Nanobody design against a snake C-type lectin domain family 2 member B-like protein

Target sequence: MLENRTKEEAALWQWKILTLTEIFRDLQIGKVLNCSICKIQWMQLSKKCYFFRNREMNWYSSQAFCQEENADLMVVTSKEEMQFLKFHASMQYYLDPKRYQYDKFWIGLAYDIVERRWLWIDGTAFKPSRYGALGDHGCAYVQNESLRSQPCGDVAKSICETTVQFGWSI

Starting nanobody, numbered sequentially along the chain: EVQLQASGGGLVQPGGSLRLSCAASGIFMKAANMSWYRQAPGKQREVVATISGDGSTKYQDSVEGRFTISRDMAKNTVYLQMNSLKPEDTAVYFCNAKYMTRSREEYWGQGTQVTVSS

The two are predicted to dock like this:
Amino acid sequence: MLENRTKEEAALWQWKILTLTEIFRDLQIGKVLNCSICKIQWMQLSKKCYFFRNREMNWYSSQAFCQEENADLMVVTSKEEMQFLKFHASMQYYLDPKRYQYDKFWIGLAYDIVERRWLWIDGTAFKPSRYGALGDHGCAYVQNESLRSQPCGDVAKSICETTVQFGWSI
Amino acid sequence: EVQLQASGGGLVQPGGSLRLSCAASGIFMKAANMSWYRQAPGKQREVVATISGDGSTKYQDSVEGRFTISRDMAKNTVYLQMNSLKPEDTAVYFCNAKYMTRSREEYWGQGTQVTVSS
Repeated sequence: MLENRTKEEAALWQWKILTLTEIFRDLQIGKVLNCSICKIQWMQLSKKCYFFRNREMNWYSSQAFCQEENADLMVVTSKEEMQFLKFHASMQYYLDPKRYQYDKFWIGLAYDIVERRWLWIDGTAFKPSRYGALGDHGCAYVQNESLRSQPCGDVAKSICETTVQFGWSI
Repeated sequence: EVQLQASGGGLVQPGGSLRLSCAASGIFMKAANMSWYRQAPGKQREVVATISGDGSTKYQDSVEGRFTISRDMAKNTVYLQMNSLKPEDTAVYFCNAKYMTRSREEYWGQGTQVTVSS
């Protein structure tokens, strides 16, 4: 019983030593250790960068703009990303004397009439059980803390996402 | 599964017309550029016409005014109407789908032969 615990502890120590040795070996050969840094005005979450664009355009033009920045309209892949999106969208308030409402931000989600469901621009399916139901036409945007839809030709601000482009090299 | 099936090729006299069809199963056309390419014997494959997700179109100079690219979103199908055909248009025509995302996933269909001769 005591000998078995000692063997398990030794195996854990060997694993820790091998892990540290691998890290030191990588540092000695000058392997690049990237630091995640986003461009000025881009916000970071984990390994991705996000840009909340103030100019209003239709959904297609918004994706084209994101492409010019080597990015895409935001695709939400986790609950953490959804919370990040809703938090920052809720901080954006458009003051119009005729209306007092939160800004609309296009995301990379649109209705596919062929499959009769919502698809992200990378072709993956939207999960309404996680994020709520949308209608049966148009393109999706976030406003405050809600996902909504409108015709893709209508205008909204947009959210571009990309992976970090540059890291600090050692 | 993604599958692009091109059809509508054939033999036609100079000045004639053909309509090519491409059934693009599994393609989300709002997020993709759909193109027709052609390849004549001994030549490199070249783009002929493109229709973007928003429905905007671009044409190779040699076919502009004669060819029209269009689509039917409900059928997930892309068309190439080819009018005033010339012997120089003789080639194998290919349907292509390329996603507008930075991953730029790309898919090719099998070719359909177009032959323009007297």

All structures and binding effects here were computed, not measured.

Round 1 changed K to W at position 30 in the binder's CDR1, where the lysine hydrogen-bonded to the backbone of target Y111. The variant came out far behind the starting design, the first reference, in the prediction. It could not be placed reliably, perhaps because the rigid indole was too bulky.

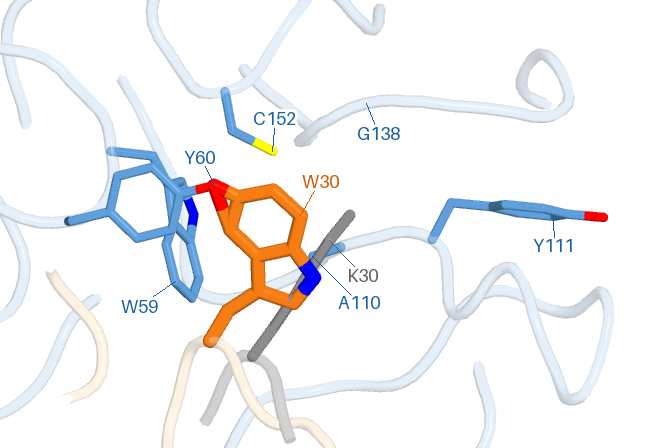
K to W at position 30 near target W59 and Y111, with the old side chain gray, the new one orange and target residues blue. Dashes in these pictures mark polar contacts in a single prediction; the text counts only contacts that most of the models share.

Round 2 made three CDR3 edits: Y to I at position 99, T to N at 101 and R to L at 102. Y99 grazed target I121 and T101 rested against it. R102 lay along target N70, A71, D72 and T162, holding D72 by a salt bridge and a backbone hydrogen bond. The modelled interaction got much weaker. No dependable pose emerged; leucine may suit that polar patch poorly, but the edits were not separated.

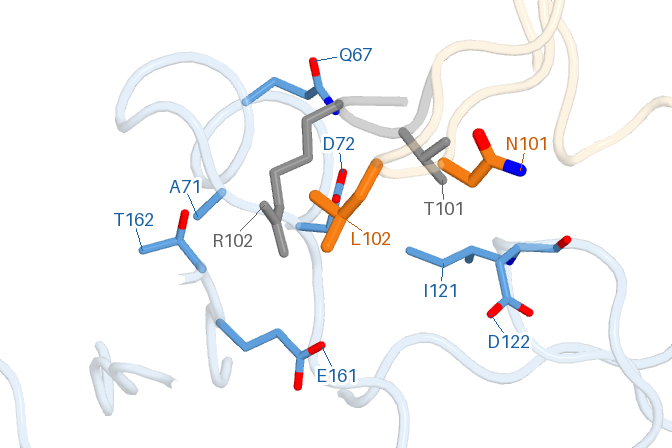
R to L at 102 and T to N at 101, overlaid on the reference pose near target D72 and I121.

Round 3 tried K to Y at position 30, again replacing the lysine bonded to target Y111. This fell far behind in the prediction. Its placement was uncertain, as with tryptophan, suggesting little room for an aromatic ring.

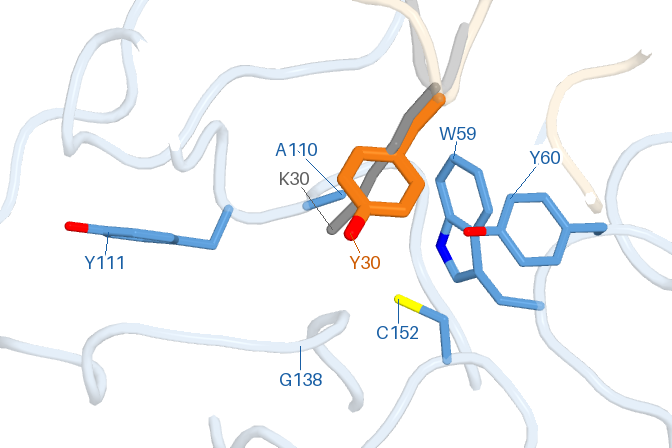
K to Y at 30 near target W59 and Y111.

Round 4 paired F to L at position 28 with T to K at 101. F28 sat against target A110, D112 and L119, and T101 against I121. A much weaker modelled interaction followed, without a trustworthy pose. Losing the flat ring or putting a charge beside I121 could have been responsible.

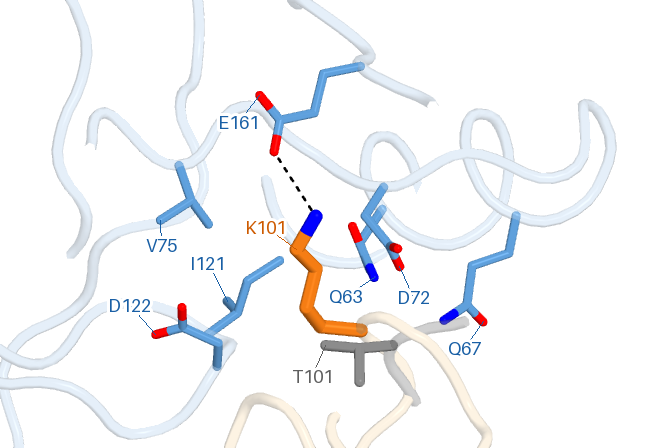
T to K at 101 near target Q67, D72 and I121.

Round 5 combined N to D at position 33 with M to N at 100. N33 had no lasting target contact, while the M100 backbone hydrogen-bonded to target Q67. The pair came out ahead in the prediction and became the reference. D33 stayed out of contact, the N100 backbone bonded to both Q63 and Q67, and binder F28 gained target Y111. CDR3 may have settled better against the target helix, though neither edit can be credited alone.

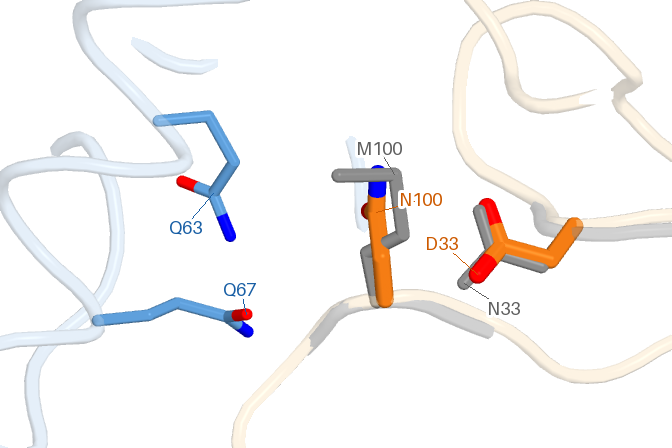
M to N at 100 and N to D at 33, with target Q63 and Q67.

Round 6 changed N to V at position 100, T to Q at 101 and R to A at 102. The old residues touched target Q63 and Q67, I121, and the N70 to D72 loop respectively, with R102 also hydrogen-bonded to T162. The modelled interaction weakened sharply. No pose was credible; alanine's inability to cover the loop was one possible cause.

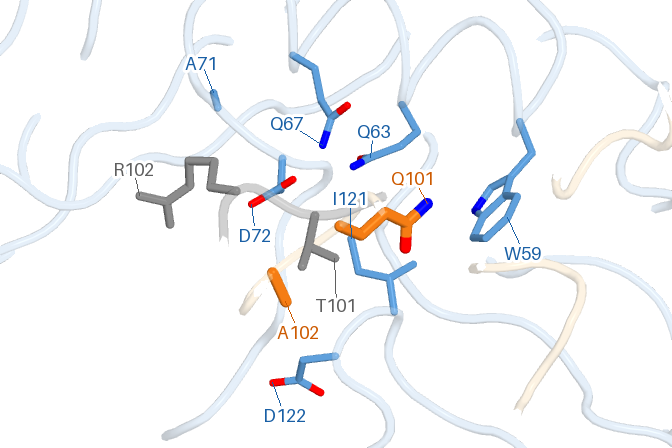
R to A at 102 and T to Q at 101, overlaid on the reference pose near target Q67 and D72.

Round 7 introduced G to M at position 53 in CDR2 and T to L at 101. G53 only brushed target Y60, and T101 met I121. The prediction put this variant behind. M53 reached target W59, Y60 and Q63, and L101 reached D72, I121 and D122, but binder R102 stopped packing against D72. A greasy leucine between acidic residues may have cost more than the added contact returned.

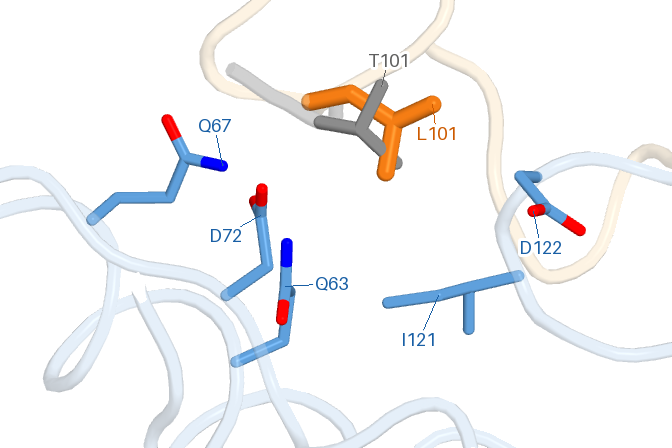
T to L at 101 near target D72, I121 and D122.

Round 8 changed A to I at position 31 in CDR1, where the alanine touched target I121. The modelled interaction got stronger, and the edit joined the reference. I31 contacted both W59 and I121, probably burying more hydrophobic surface than a methyl group could. The gain came despite binder F28 losing Y111 and T101 losing I121.

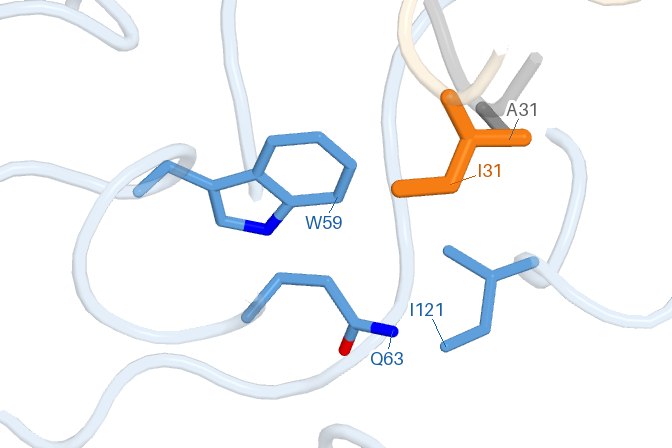
A to I at 31 near target W59 and I121.

Round 9 tested D to Q at position 54 and T to S at 101. D54 leaned on target Y60, and the T101 backbone now hydrogen-bonded to Q67. The variant finished far behind in the prediction. Both contacts survived, so they offered no explanation for the drop.

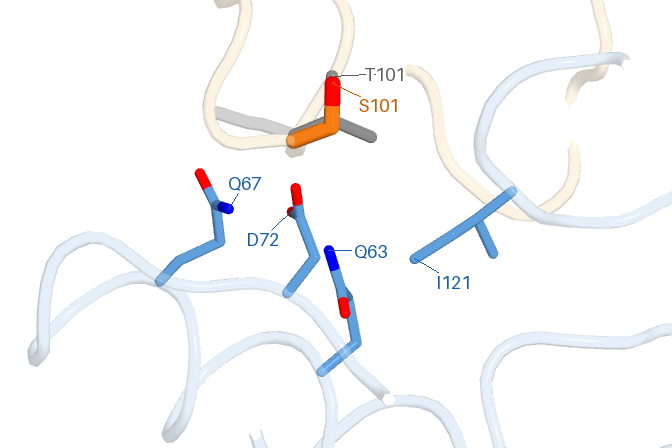
T to S at 101 near target Q63 and Q67.

Round 10 brought F to Y at position 28, K to I at 30 and D to R at 54. F28 covered target A110, D112 and L119, K30 bonded to the backbones of Y111 and G138, and D54 touched Y60. The modelled interaction became far weaker. With no reliable pose, the added hydroxyl, the bulkier branching and the charge reversal all remained suspects.

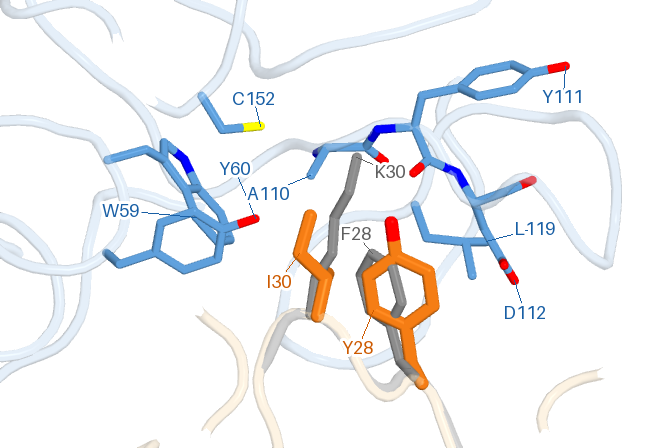
F to Y at 28 and K to I at 30, overlaid on the reference pose near target Y111 and L119.

Round 11 made the edits I to F at position 31 and G to F at 53. I31 lay against target W59 and I121, while G53 skimmed Y60. These came out behind in the prediction. F31 added target A110 and W120, and F53 met W59, Y60 and Q63. Binder T101 regained I121, while K30 picked up A110 but lost its G138 bond. The rings may have crowded W59 and shifted the loops.

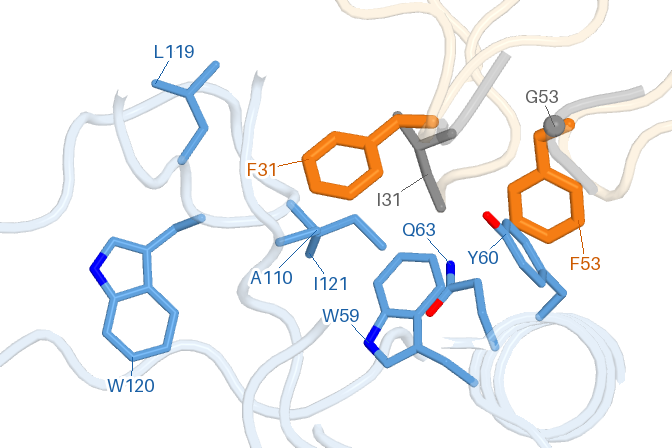
I to F at 31 and G to F at 53 near target W59, Y60 and W120.

Round 12 changed G to R at position 53, on the fringe of target Y60, and N to Q at 100, whose backbone bonded to Q63 and Q67. The result was a far weaker modelled interaction. Contacts at both positions were unchanged, leaving the cause unclear.

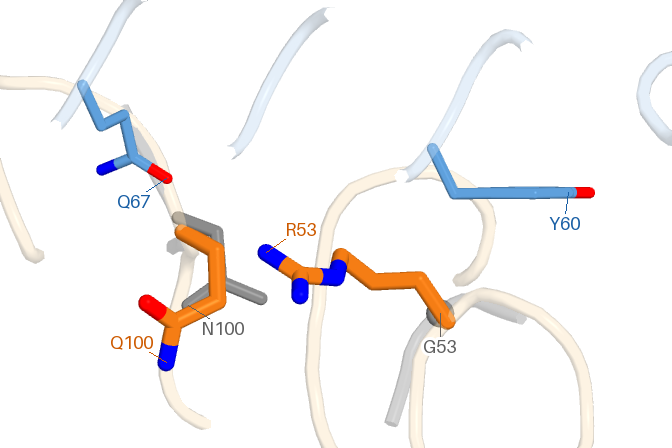
N to Q at 100 and G to R at 53, with target Y60 and Q67.

Round 13 coupled T to K at position 101 with R to H at 102. The T101 backbone bonded to target Q67, and R102 held the N70 to D72 loop and T162. In the prediction, the pair came out behind. K101 kept the Q67 bond. H102 retained N70, A71 and the backbone bond to D72 and added a bond to the N70 backbone, but lost the salt bridge and T162. Either the stiffer ring or the lysine may have fitted poorly.

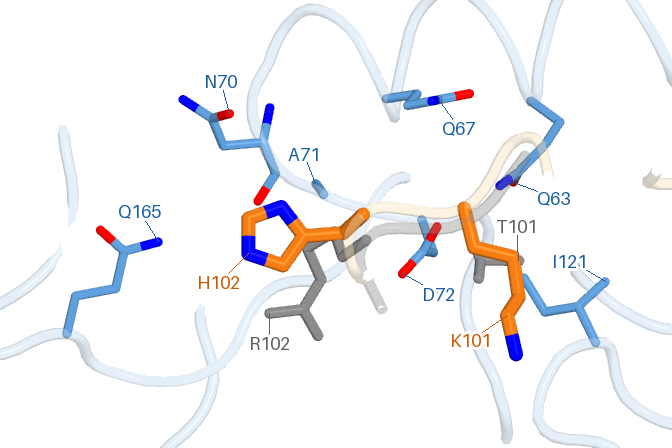
R to H at 102 and T to K at 101 near target Q67, N70 and D72.

Round 14 isolated T to N at position 101, where the backbone bonded to target Q67. The modelled interaction got weaker. N101 bonded to the backbone of target I121 instead, suggesting that threonine held CDR3 in a more favorable shape.

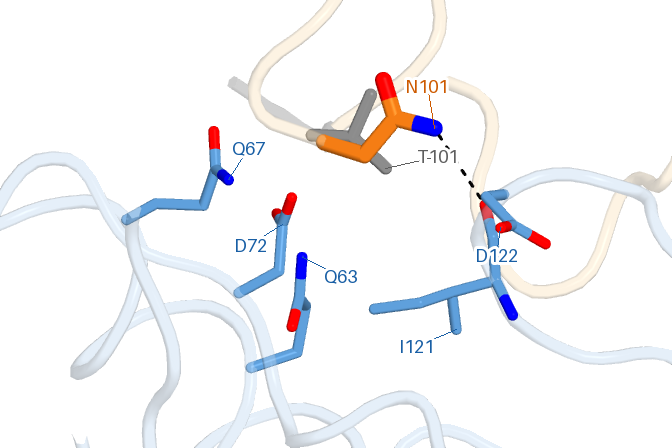
T to N at 101 near target Q67 and I121.

Round 15 changed G to A at position 53, which had only glancing contact with target Y60. The variant came out about level in the prediction and was not kept. A53 rested against Y60, so a methyl group apparently fitted but added little.

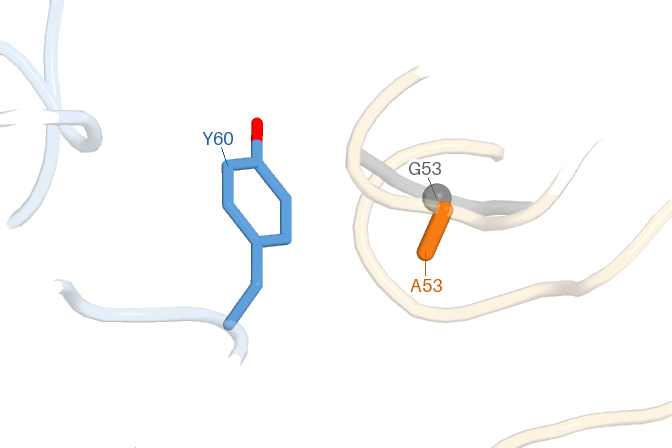
G to A at 53 beside target Y60.

Round 16 combined I to L at position 31, N to L at 100 and E to Q at 105. I31 touched target W59 and I121, the N100 backbone bonded to Q63 and Q67, and E105 had no persistent contact. The prediction left this variant far behind, with its placement unresolved. Leucine may have been the wrong shape at 31 or too nonpolar at 100.

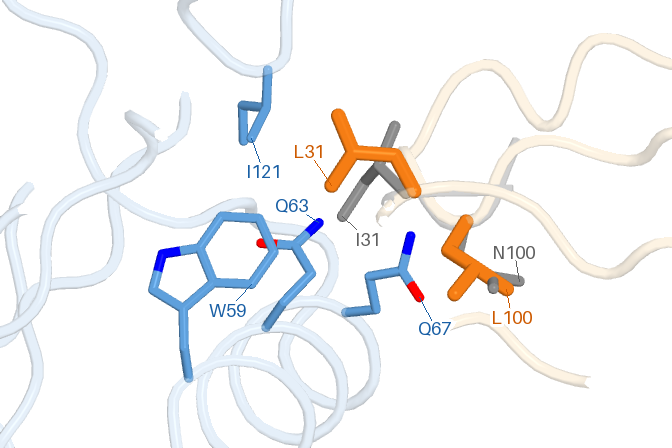
I to L at 31 and N to L at 100 near target W59, Q63 and I121.

Round 17 changed K to V at position 30, R to Q at 102 and S to R at 103. K30 bonded to the target backbone at Y111 and G138, R102 held the N70 to D72 loop and T162, and S103 made no regular contact. The modelled interaction got stronger, making this the new reference. V30 sat against target W59, and binder F28 regained Y111. Q102 gave up the salt bridge and T162 but kept the loop contacts and backbone bond to D72, adding a hydrogen bond to Q67. R103 stayed clear of the target. No edit was isolated, but the lysine's bonds and the salt bridge were evidently dispensable in this combination.

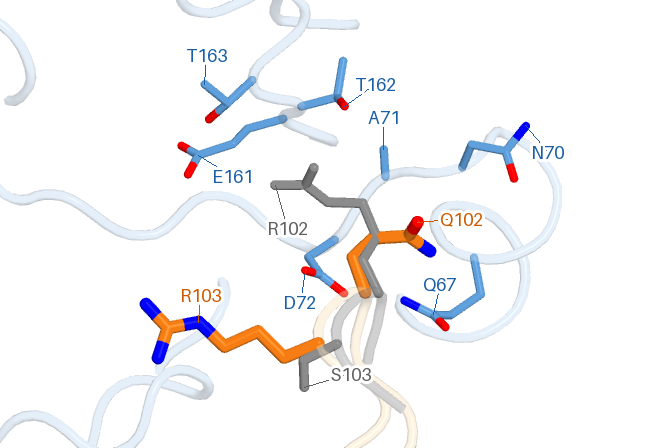
R to Q at 102 and S to R at 103 near target Q67, N70 and D72.

That design was the best overall, far ahead of the start in the prediction and with a confidently modelled interface. It carried V30, I31, D33, N100, Q102 and R103.

Final sequence: EVQLQASGGGLVQPGGSLRLSCAASGIFMVIADMSWYRQAPGKQREVVATISGDGSTKYQDSVEGRFTISRDMAKNTVYLQMNSLKPEDTAVYFCNAKYNTQRREEYWGQGTQVTVSS

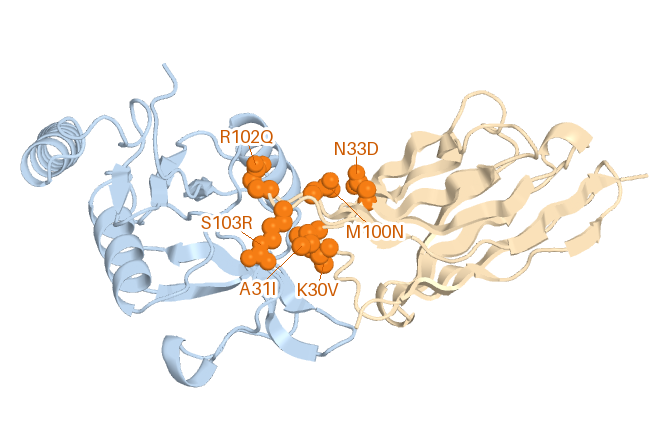
The final complex, with the target pale blue, the binder pale orange and side chains that differ from the start as orange spheres.

The predictions favor a binder with a hydrophobic CDR1: F28 over target A110, Y111, D112 and L119, and compact, branched V30 and I31 against W59, with I31 also reaching I121. They favor a polar CDR3, with the N100 backbone bonded to target Q63, threonine retained at 101, and Q102 bonding to Q67 while lining the N70 to D72 loop. Binder D54 on target Y60 and framework N76 on target V114 complete the interface.

They disfavor aromatic rings at binder position 30 and asparagine at 101. Less certainly, since these came only in combinations, they argue against replacing F28 or D54, residues larger than alanine at 53, and nonpolar replacements at 100 to 102. Extra contact alone did not ensure stronger predicted binding.